# Designing a minibinder against Nostoc acyl carrier protein

An acidic protein surface is a demanding place to dock, because its carboxylates and hydroxyls are already well served by water. The site on this Nostoc acyl carrier protein mixed such groups with a few nonpolar side chains, spread over short helices and loops. The binding outcomes described here were not measured, but predicted from models of the binder and target together.

Target sequence: MELENLQIDSTLKISEVLKTKVTVAEIQAWLISYLASALEIASDEIDVTLPLHSYGLDSSAAVSLTGDLGDFLECQLEPDLLIDYPTIEALAQHLGDIEEITL

Starting 68-residue binder: SPMEAIAIALNVRLLKKLREAIGNERLFEERLRMFDYYFELDRKYLSKEAQNRILADRSDIVSRFKNQ

Backbone model:
Amino acid sequence: MELENLQIDSTLKISEVLKTKVTVAEIQAWLISYLASALEIASDEIDVTLPLHSYGLDSSAAVSLTGDLGDFLECQLEPDLLIDYPTIEALAQHLGDIEEITL
Amino acid sequence: SPMEAIAIALNVRLLKKLREAIGNERLFEERLRMFDYYFELDRKYLSKEAQNRILADRSDIVSRFKNQ
Repeated sequence: MELENLQIDSTLKISEVLKTKVTVAEIQAWLISYLASALEIASDEIDVTLPLHSYGLDSSAAVSLTGDLGDFLECQLEPDLLIDYPTIEALAQHLGDIEEITL
Repeated sequence: SPMEAIAIALNVRLLKKLREAIGNERLFEERLRMFDYYFELDRKYLSKEAQNRILADRSDIVSRFKNQ
């Protein structure tokens, strides 16, 4: 069972590398694909450094994106995350750091 | 309408975040542009009353920013 995990916590660097949790790169790829599909454009037309709202996303689209992203990450996300982390790059980095830490 | 409720909720959150940024000029200007972008896109879903209340709150926040 999981009783041995108390000892493993002190050697987590290797364990964290081996985890199958969603990485920053995977979150970024998901966002690129999601946005490209929603806008009906090619994925290589998505610039991860541009604010998401610059692509013409209204409030309804922003709420849908954060809801769908939360489903992908298996957590609840507030839409105001897009206010604090308005680019794909910033949002993916923020969420990937949290996913790596939380089990 | 459901669309109006969603638009109001996000615009209110943006205004709260804008108010929190008053002490940081660069952040405030970035968030103000973000608010104005969403508001313009959402305008068609908002009643005149809701638009006026949201814009009044924006005006108050901008005034506070300029008077610091």

Each round made one mutation in the incumbent, the best binder so far, and was judged against it.

## Round 1: R31Q

R31Q came out behind in the prediction and was dropped. The arginine, on binder helix 2, had formed a salt bridge with target D84. Neutral glutamine could not supply that charge pairing, a likely cause of the loss, although the variant could not be placed reliably on the target.

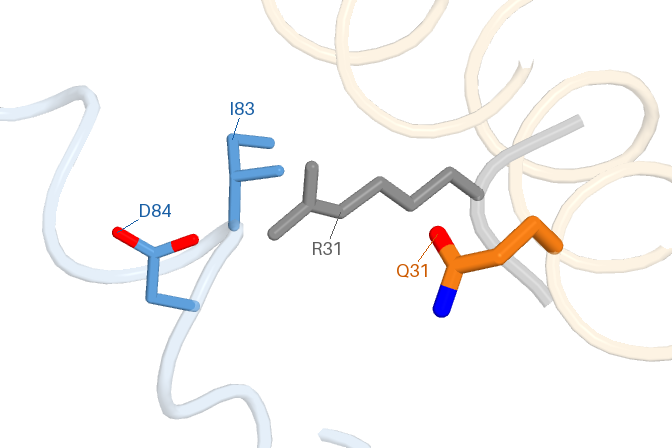
R31Q is shown near target I83 and D84, with the old side chain gray, the new one orange and target residues blue. Dashes in these pictures mark polar contacts in a single prediction; only those that persist from model to model count as bonds in the text.

## Round 2: Y37S

With Y37S, predicted binding was far stronger, and the variant became the incumbent. The helix 2 tyrosine had rested against target H53 and S54. Serine stayed against H53 and hydrogen-bonded to its backbone. Binder Y38 and L41 also reached target L57, and binder I6 reached target V63, suggesting that removing the bulky ring let both helices settle more closely.

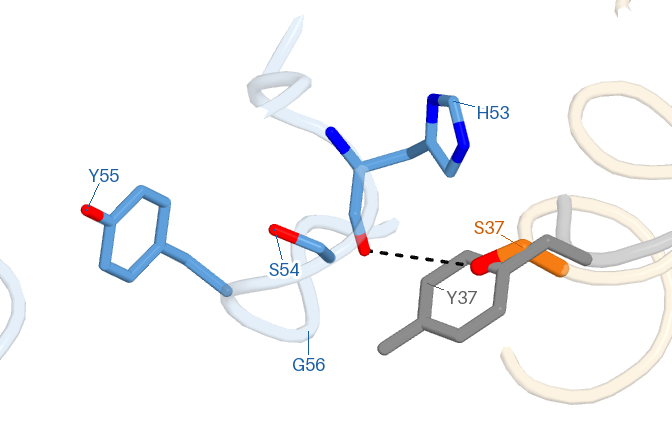
Y37S is shown beside target H53, S54, Y55 and G56.

## Round 3: A7Q

Predicted affinity was much lower with A7Q, so alanine stayed. On helix 1, it had only grazed target S59. Glutamine pressed against that serine, but binder I6 lost its own contact there, and binder Y45 lost a hydrogen bond to target D58. The longer side chain probably crowded a close approach.

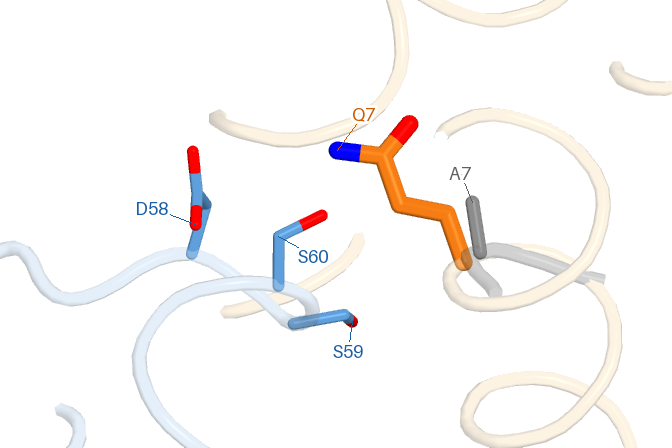
A7Q is shown with target D58, S59 and S60.

## Round 4: I6N

I6N left predicted binding essentially unchanged and was not kept. Isoleucine on helix 1 had touched target S59 and V63, whereas asparagine touched S60 and V63 and hydrogen-bonded to S60. The polar interaction may have roughly repaid the lost nonpolar contact.

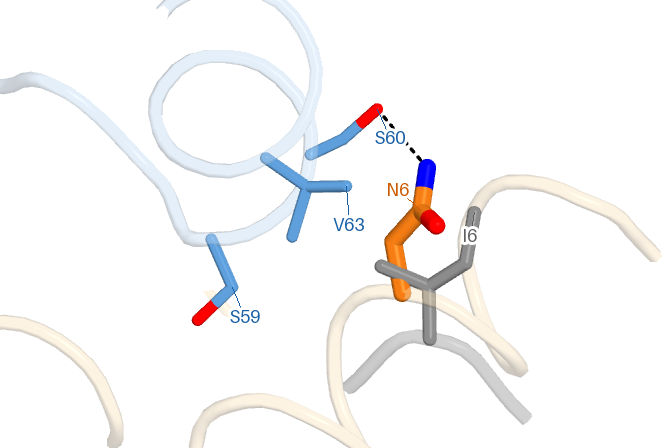
I6N appears alongside target S59, S60 and V63.

## Round 5: N11Y

N11Y weakened predicted binding and was set aside. The helix 1 asparagine had just brushed target S59, and tyrosine found no lasting partner. Binder I6 came away from target S59, and binder L41 from target L57, so the ring may have disturbed the fit while adding nothing.

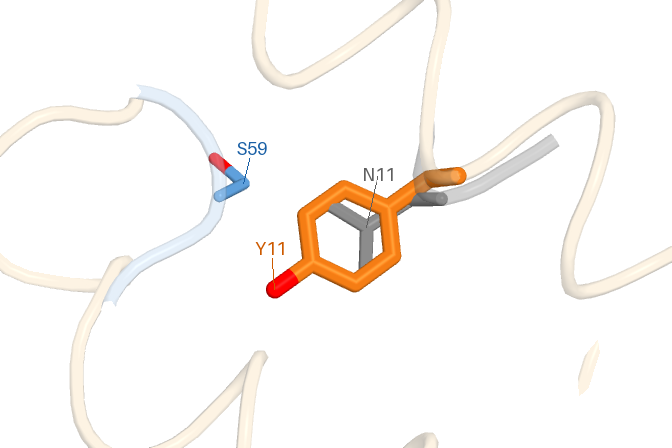
N11Y is shown near target S59.

## Round 6: M34A

M34A fell behind the incumbent in the prediction. From helix 2, methionine had spanned target H53, I83 and P86. Alanine reached only H53, and binder Y38 lost contact with target S59. A methyl group was apparently too short to cover this largely nonpolar patch.

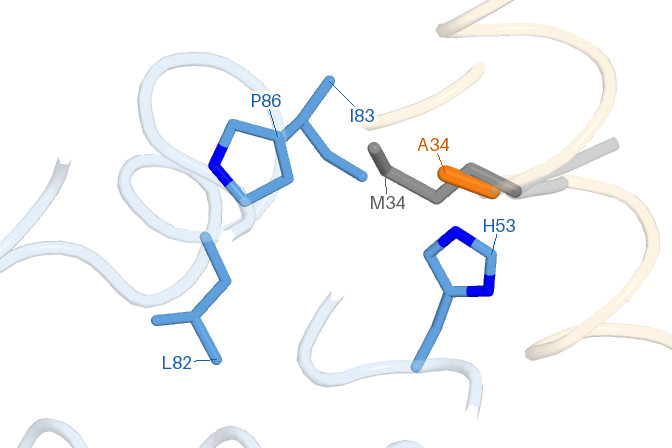
M34A is shown among target H53, L82, I83 and P86.

## Round 7: D42N

Predicted binding was far weaker with D42N, which was discarded. The helix 2 aspartate had hydrogen-bonded to both the side chain and backbone of target S59, despite lying near the negative target D58. Asparagine kept those bonds and removed the repulsion, so the local contacts did not explain the result.

Helix 1 contacts also shifted. Binder M3 gained target S59 and binder L10 gained target D80 and I83, while binder I6, R13 and K17 lost target S59, E78 and I83, respectively. Possibly a charged acceptor suited S59 better, since backbone NH groups at the start of a helix favor anions.

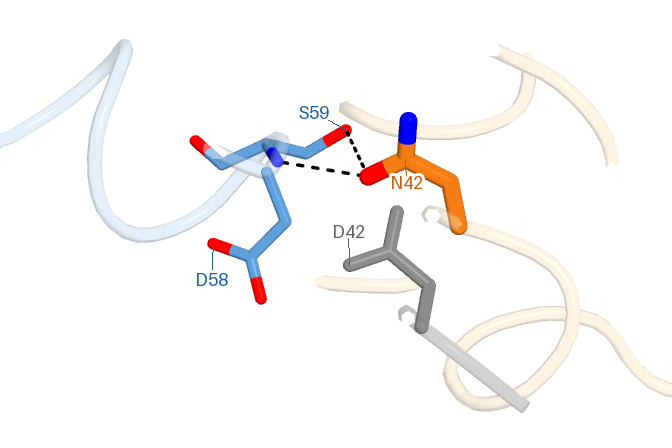
D42N is shown next to target D58 and S59.

## Round 8: D42L

D42L came out far behind in the prediction, and aspartate remained. The variant had no dependable modelled position on the target. Leucine's side chain could not hydrogen-bond, so it presumably left the polar groups of target S59 without their partner.

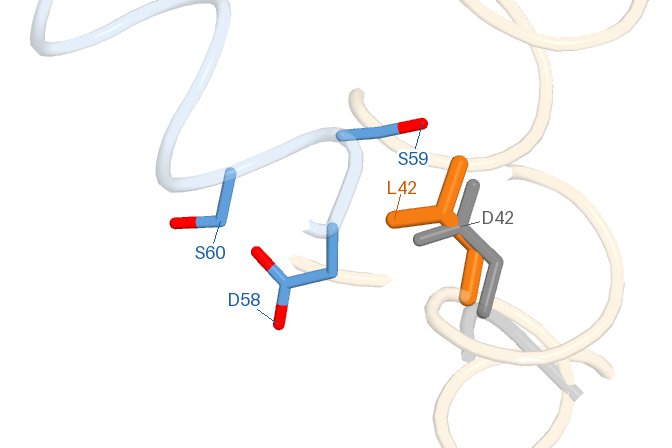
D42L is overlaid on the earlier design's pose, with target D58, S59 and S60.

## Round 9: K17E

K17E lowered predicted affinity sharply and was rejected. Lysine on helix 1 had lain across target D80 and I83 and formed a salt bridge with D84. Glutamate still touched I83 but put negative charge beside D84. Binder R13 traded its bridge to target E78 for one to D84, and binder R31 lost its D84 bridge. The charge reversal appeared to unsettle the whole network.

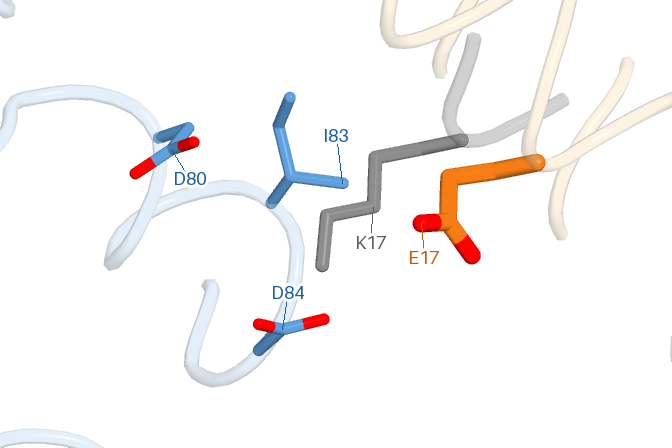
K17E is shown facing target D80, I83 and D84.

## Round 10: E30D

E30D finished about level in the prediction, leaving the incumbent in place. The helix 2 glutamate had only skimmed target P86, and the shorter aspartate made no persistent contact. With the charge preserved, little seemed to be at stake.

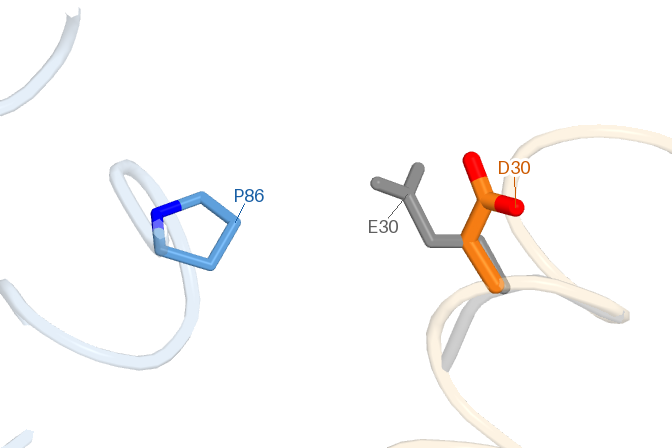
E30D is shown near target P86.

## Round 11: L41A

L41A came out ahead in the prediction and joined Y37S in the incumbent. Leucine on helix 2 had covered target loop residues G56, L57 and D58, while alanine touched only D58. Binder I6 also lost target V63, and binder Y38 lost target S59. These losses did not explain the gain, though a large hydrophobic group may have been unwelcome against the loop's backbone and carboxylate.

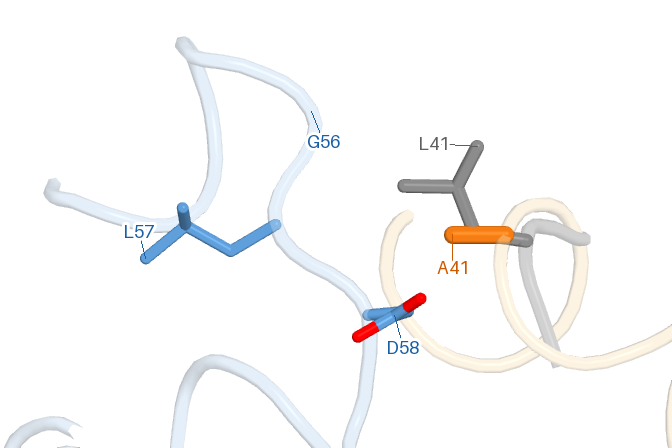
L41A is shown beside target G56, L57 and D58.

## Round 12: M34N

With M34N, predicted affinity was far lower, and methionine was retained. Like alanine earlier, asparagine kept target H53 but lost I83 and P86. It was probably both too short and too polar for those hydrocarbon side chains.

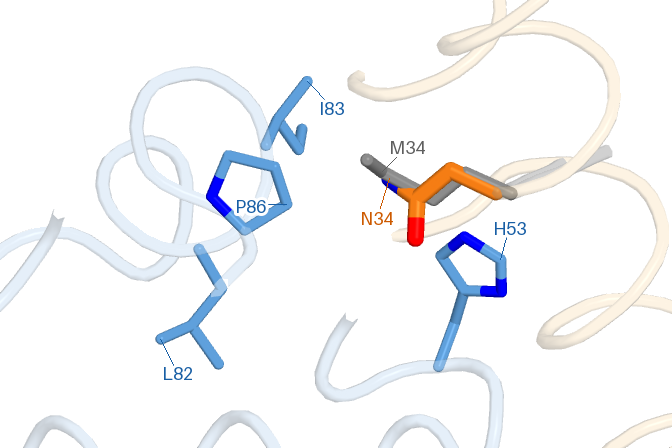
M34N appears with target H53, L82, I83 and P86.

## Round 13: D42E

D42E made predicted binding much weaker and was dropped. No reliable arrangement of the complex emerged. Glutamate kept the charge but added a methylene, which may have carried the carboxylate past its hydrogen-bonding position at target S59. Together with D42N and D42L, this suggested that both charge and reach mattered.

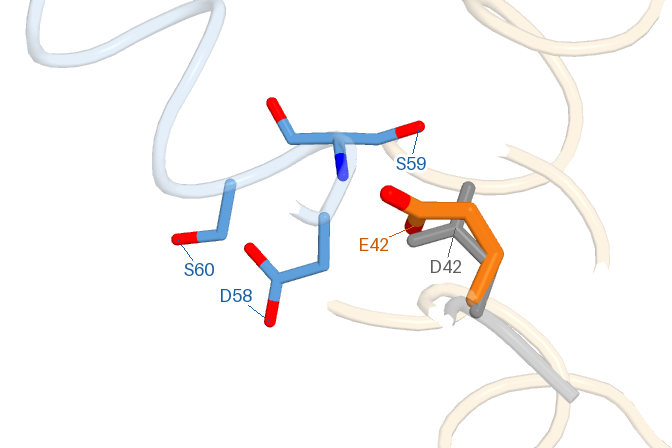
D42E is laid onto the earlier design's pose, beside target D58, S59 and S60.

## Round 14: L10P

L10P trailed the incumbent by a wide margin in the prediction. Proline touched target S59 as leucine had, but binder M3, I6 and Y45 lost target S60, S59 and D58, respectively. Lacking a backbone NH, proline probably distorted helix 1 and shifted the binder.

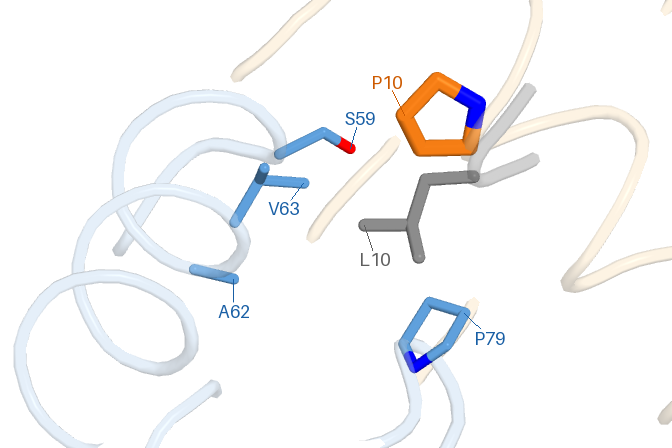
L10P is shown with target S59, A62, V63 and P79.

## Round 15: L10F

Predicted affinity was higher with L10F, which was carried forward alongside Y37S and L41A. Leucine had leaned only on target S59. Phenylalanine kept that contact and extended to target A62, P79 and I83. Its broad ring likely filled nonpolar space between the target's helices that leucine had left open.

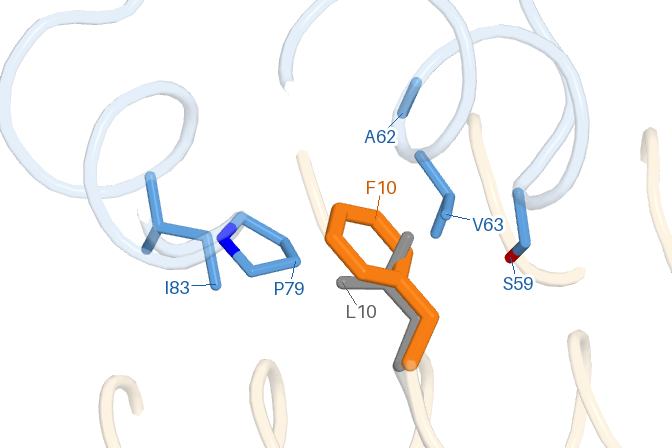
L10F is shown among target S59, A62, V63, P79 and I83.

## Round 16: S1P

S1P made no appreciable difference to predicted binding and was not adopted. Neither residue at the binder's N-terminus engaged the target steadily, although binder I6 regained target V63. Unlike position 10, this position lay outside the helix, which may be why it tolerated proline.

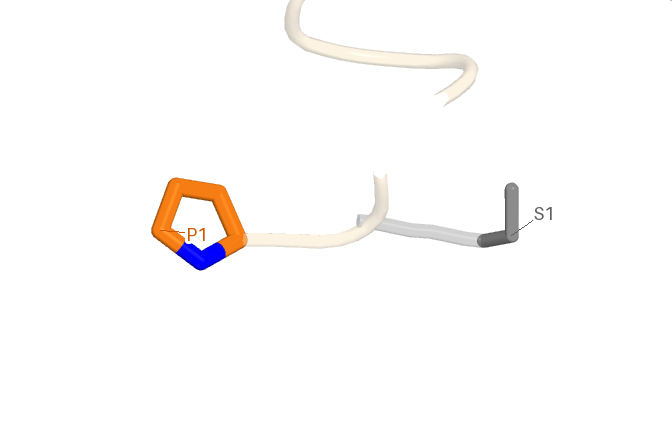
S1P is shown with the old binder laid onto the new pose and no target residue close enough to draw.

## Round 17: F10Y

F10Y roughly tied with the incumbent in the prediction, so phenylalanine stayed. Tyrosine retained target S59, A62 and I83 and exchanged P79 for V63, while binder R13 lost its salt bridge to target E78. The shared ring seemed to be the useful feature, with no net benefit from the hydroxyl.

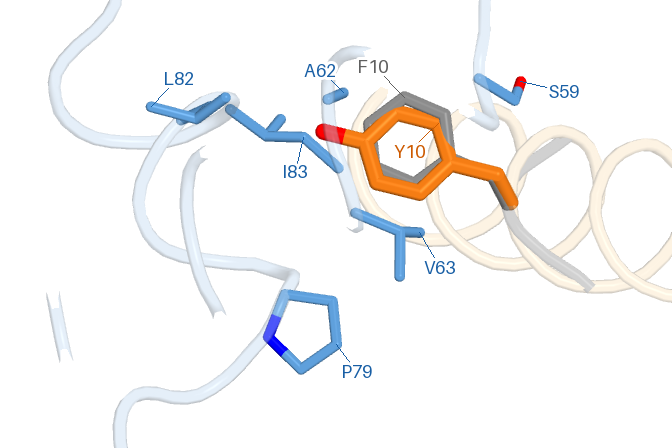
F10Y is shown with target S59, A62, V63, P79, L82 and I83.

## Round 18: A41Q

Predicted affinity was about the same with A41Q, and alanine was kept. Alanine had touched only target D58, while glutamine also reached G56 and L57, as leucine once had. Size alone was therefore unlikely to have been leucine's drawback; its branching or hydrophobicity was more plausible.

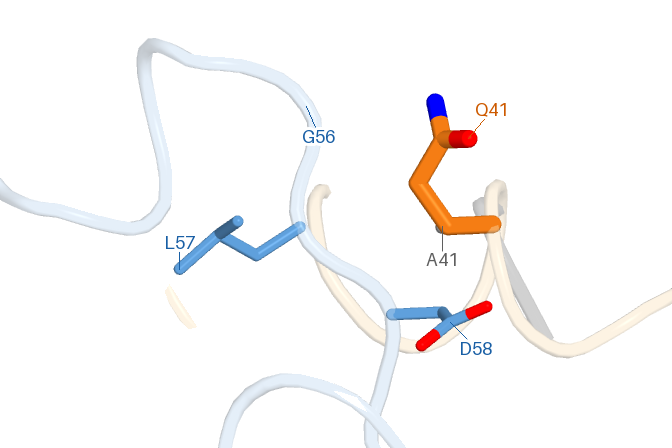
A41Q appears beside target G56, L57 and D58.

## The best design and what the target wants

The best design carried Y37S, L41A and L10F, and its predicted binding was far stronger than that of the starting binder.

Final sequence: SPMEAIAIAFNVRLLKKLREAIGNERLFEERLRMFDSYFEADRKYLSKEAQNRILADRSDIVSRFKNQ

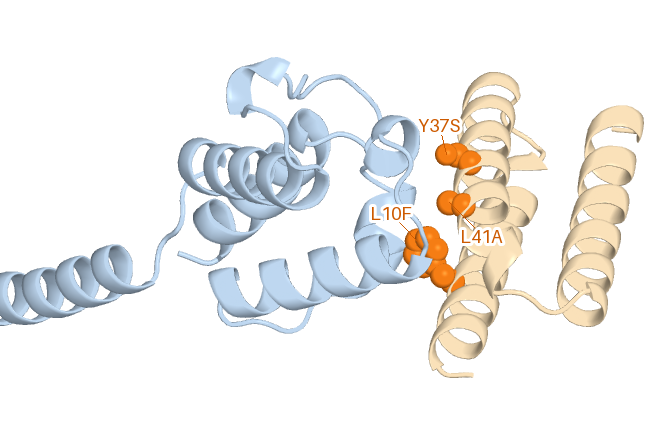
The whole final complex is shown with the target pale blue, the binder pale orange and side chains that differ from the start as orange spheres.

The predictions favored a nonpolar center: an aromatic ring at binder position 10 reaching target A62 and I83, and a long hydrophobic side chain at 34 spanning target H53, I83 and P86. Binder L14 and Y38 added packing but were never varied. Nearby, the predictions favored positive residues at 17 and 31 for target D84, while binder R13, also untested, paired with target E78 and D80. Along helix 2 they preferred serine at 37 for the backbone of target H53, alanine or glutamine at 41, and specifically aspartate at 42 for target S59.

They disfavored bulk at binder positions 7, 11 and 37, leucine at 41, proline at 10, short side chains at 34, loss of positive charge near target D84, and every replacement tried for D42. Positions 1, 6 and 30 tolerated the mutations made there.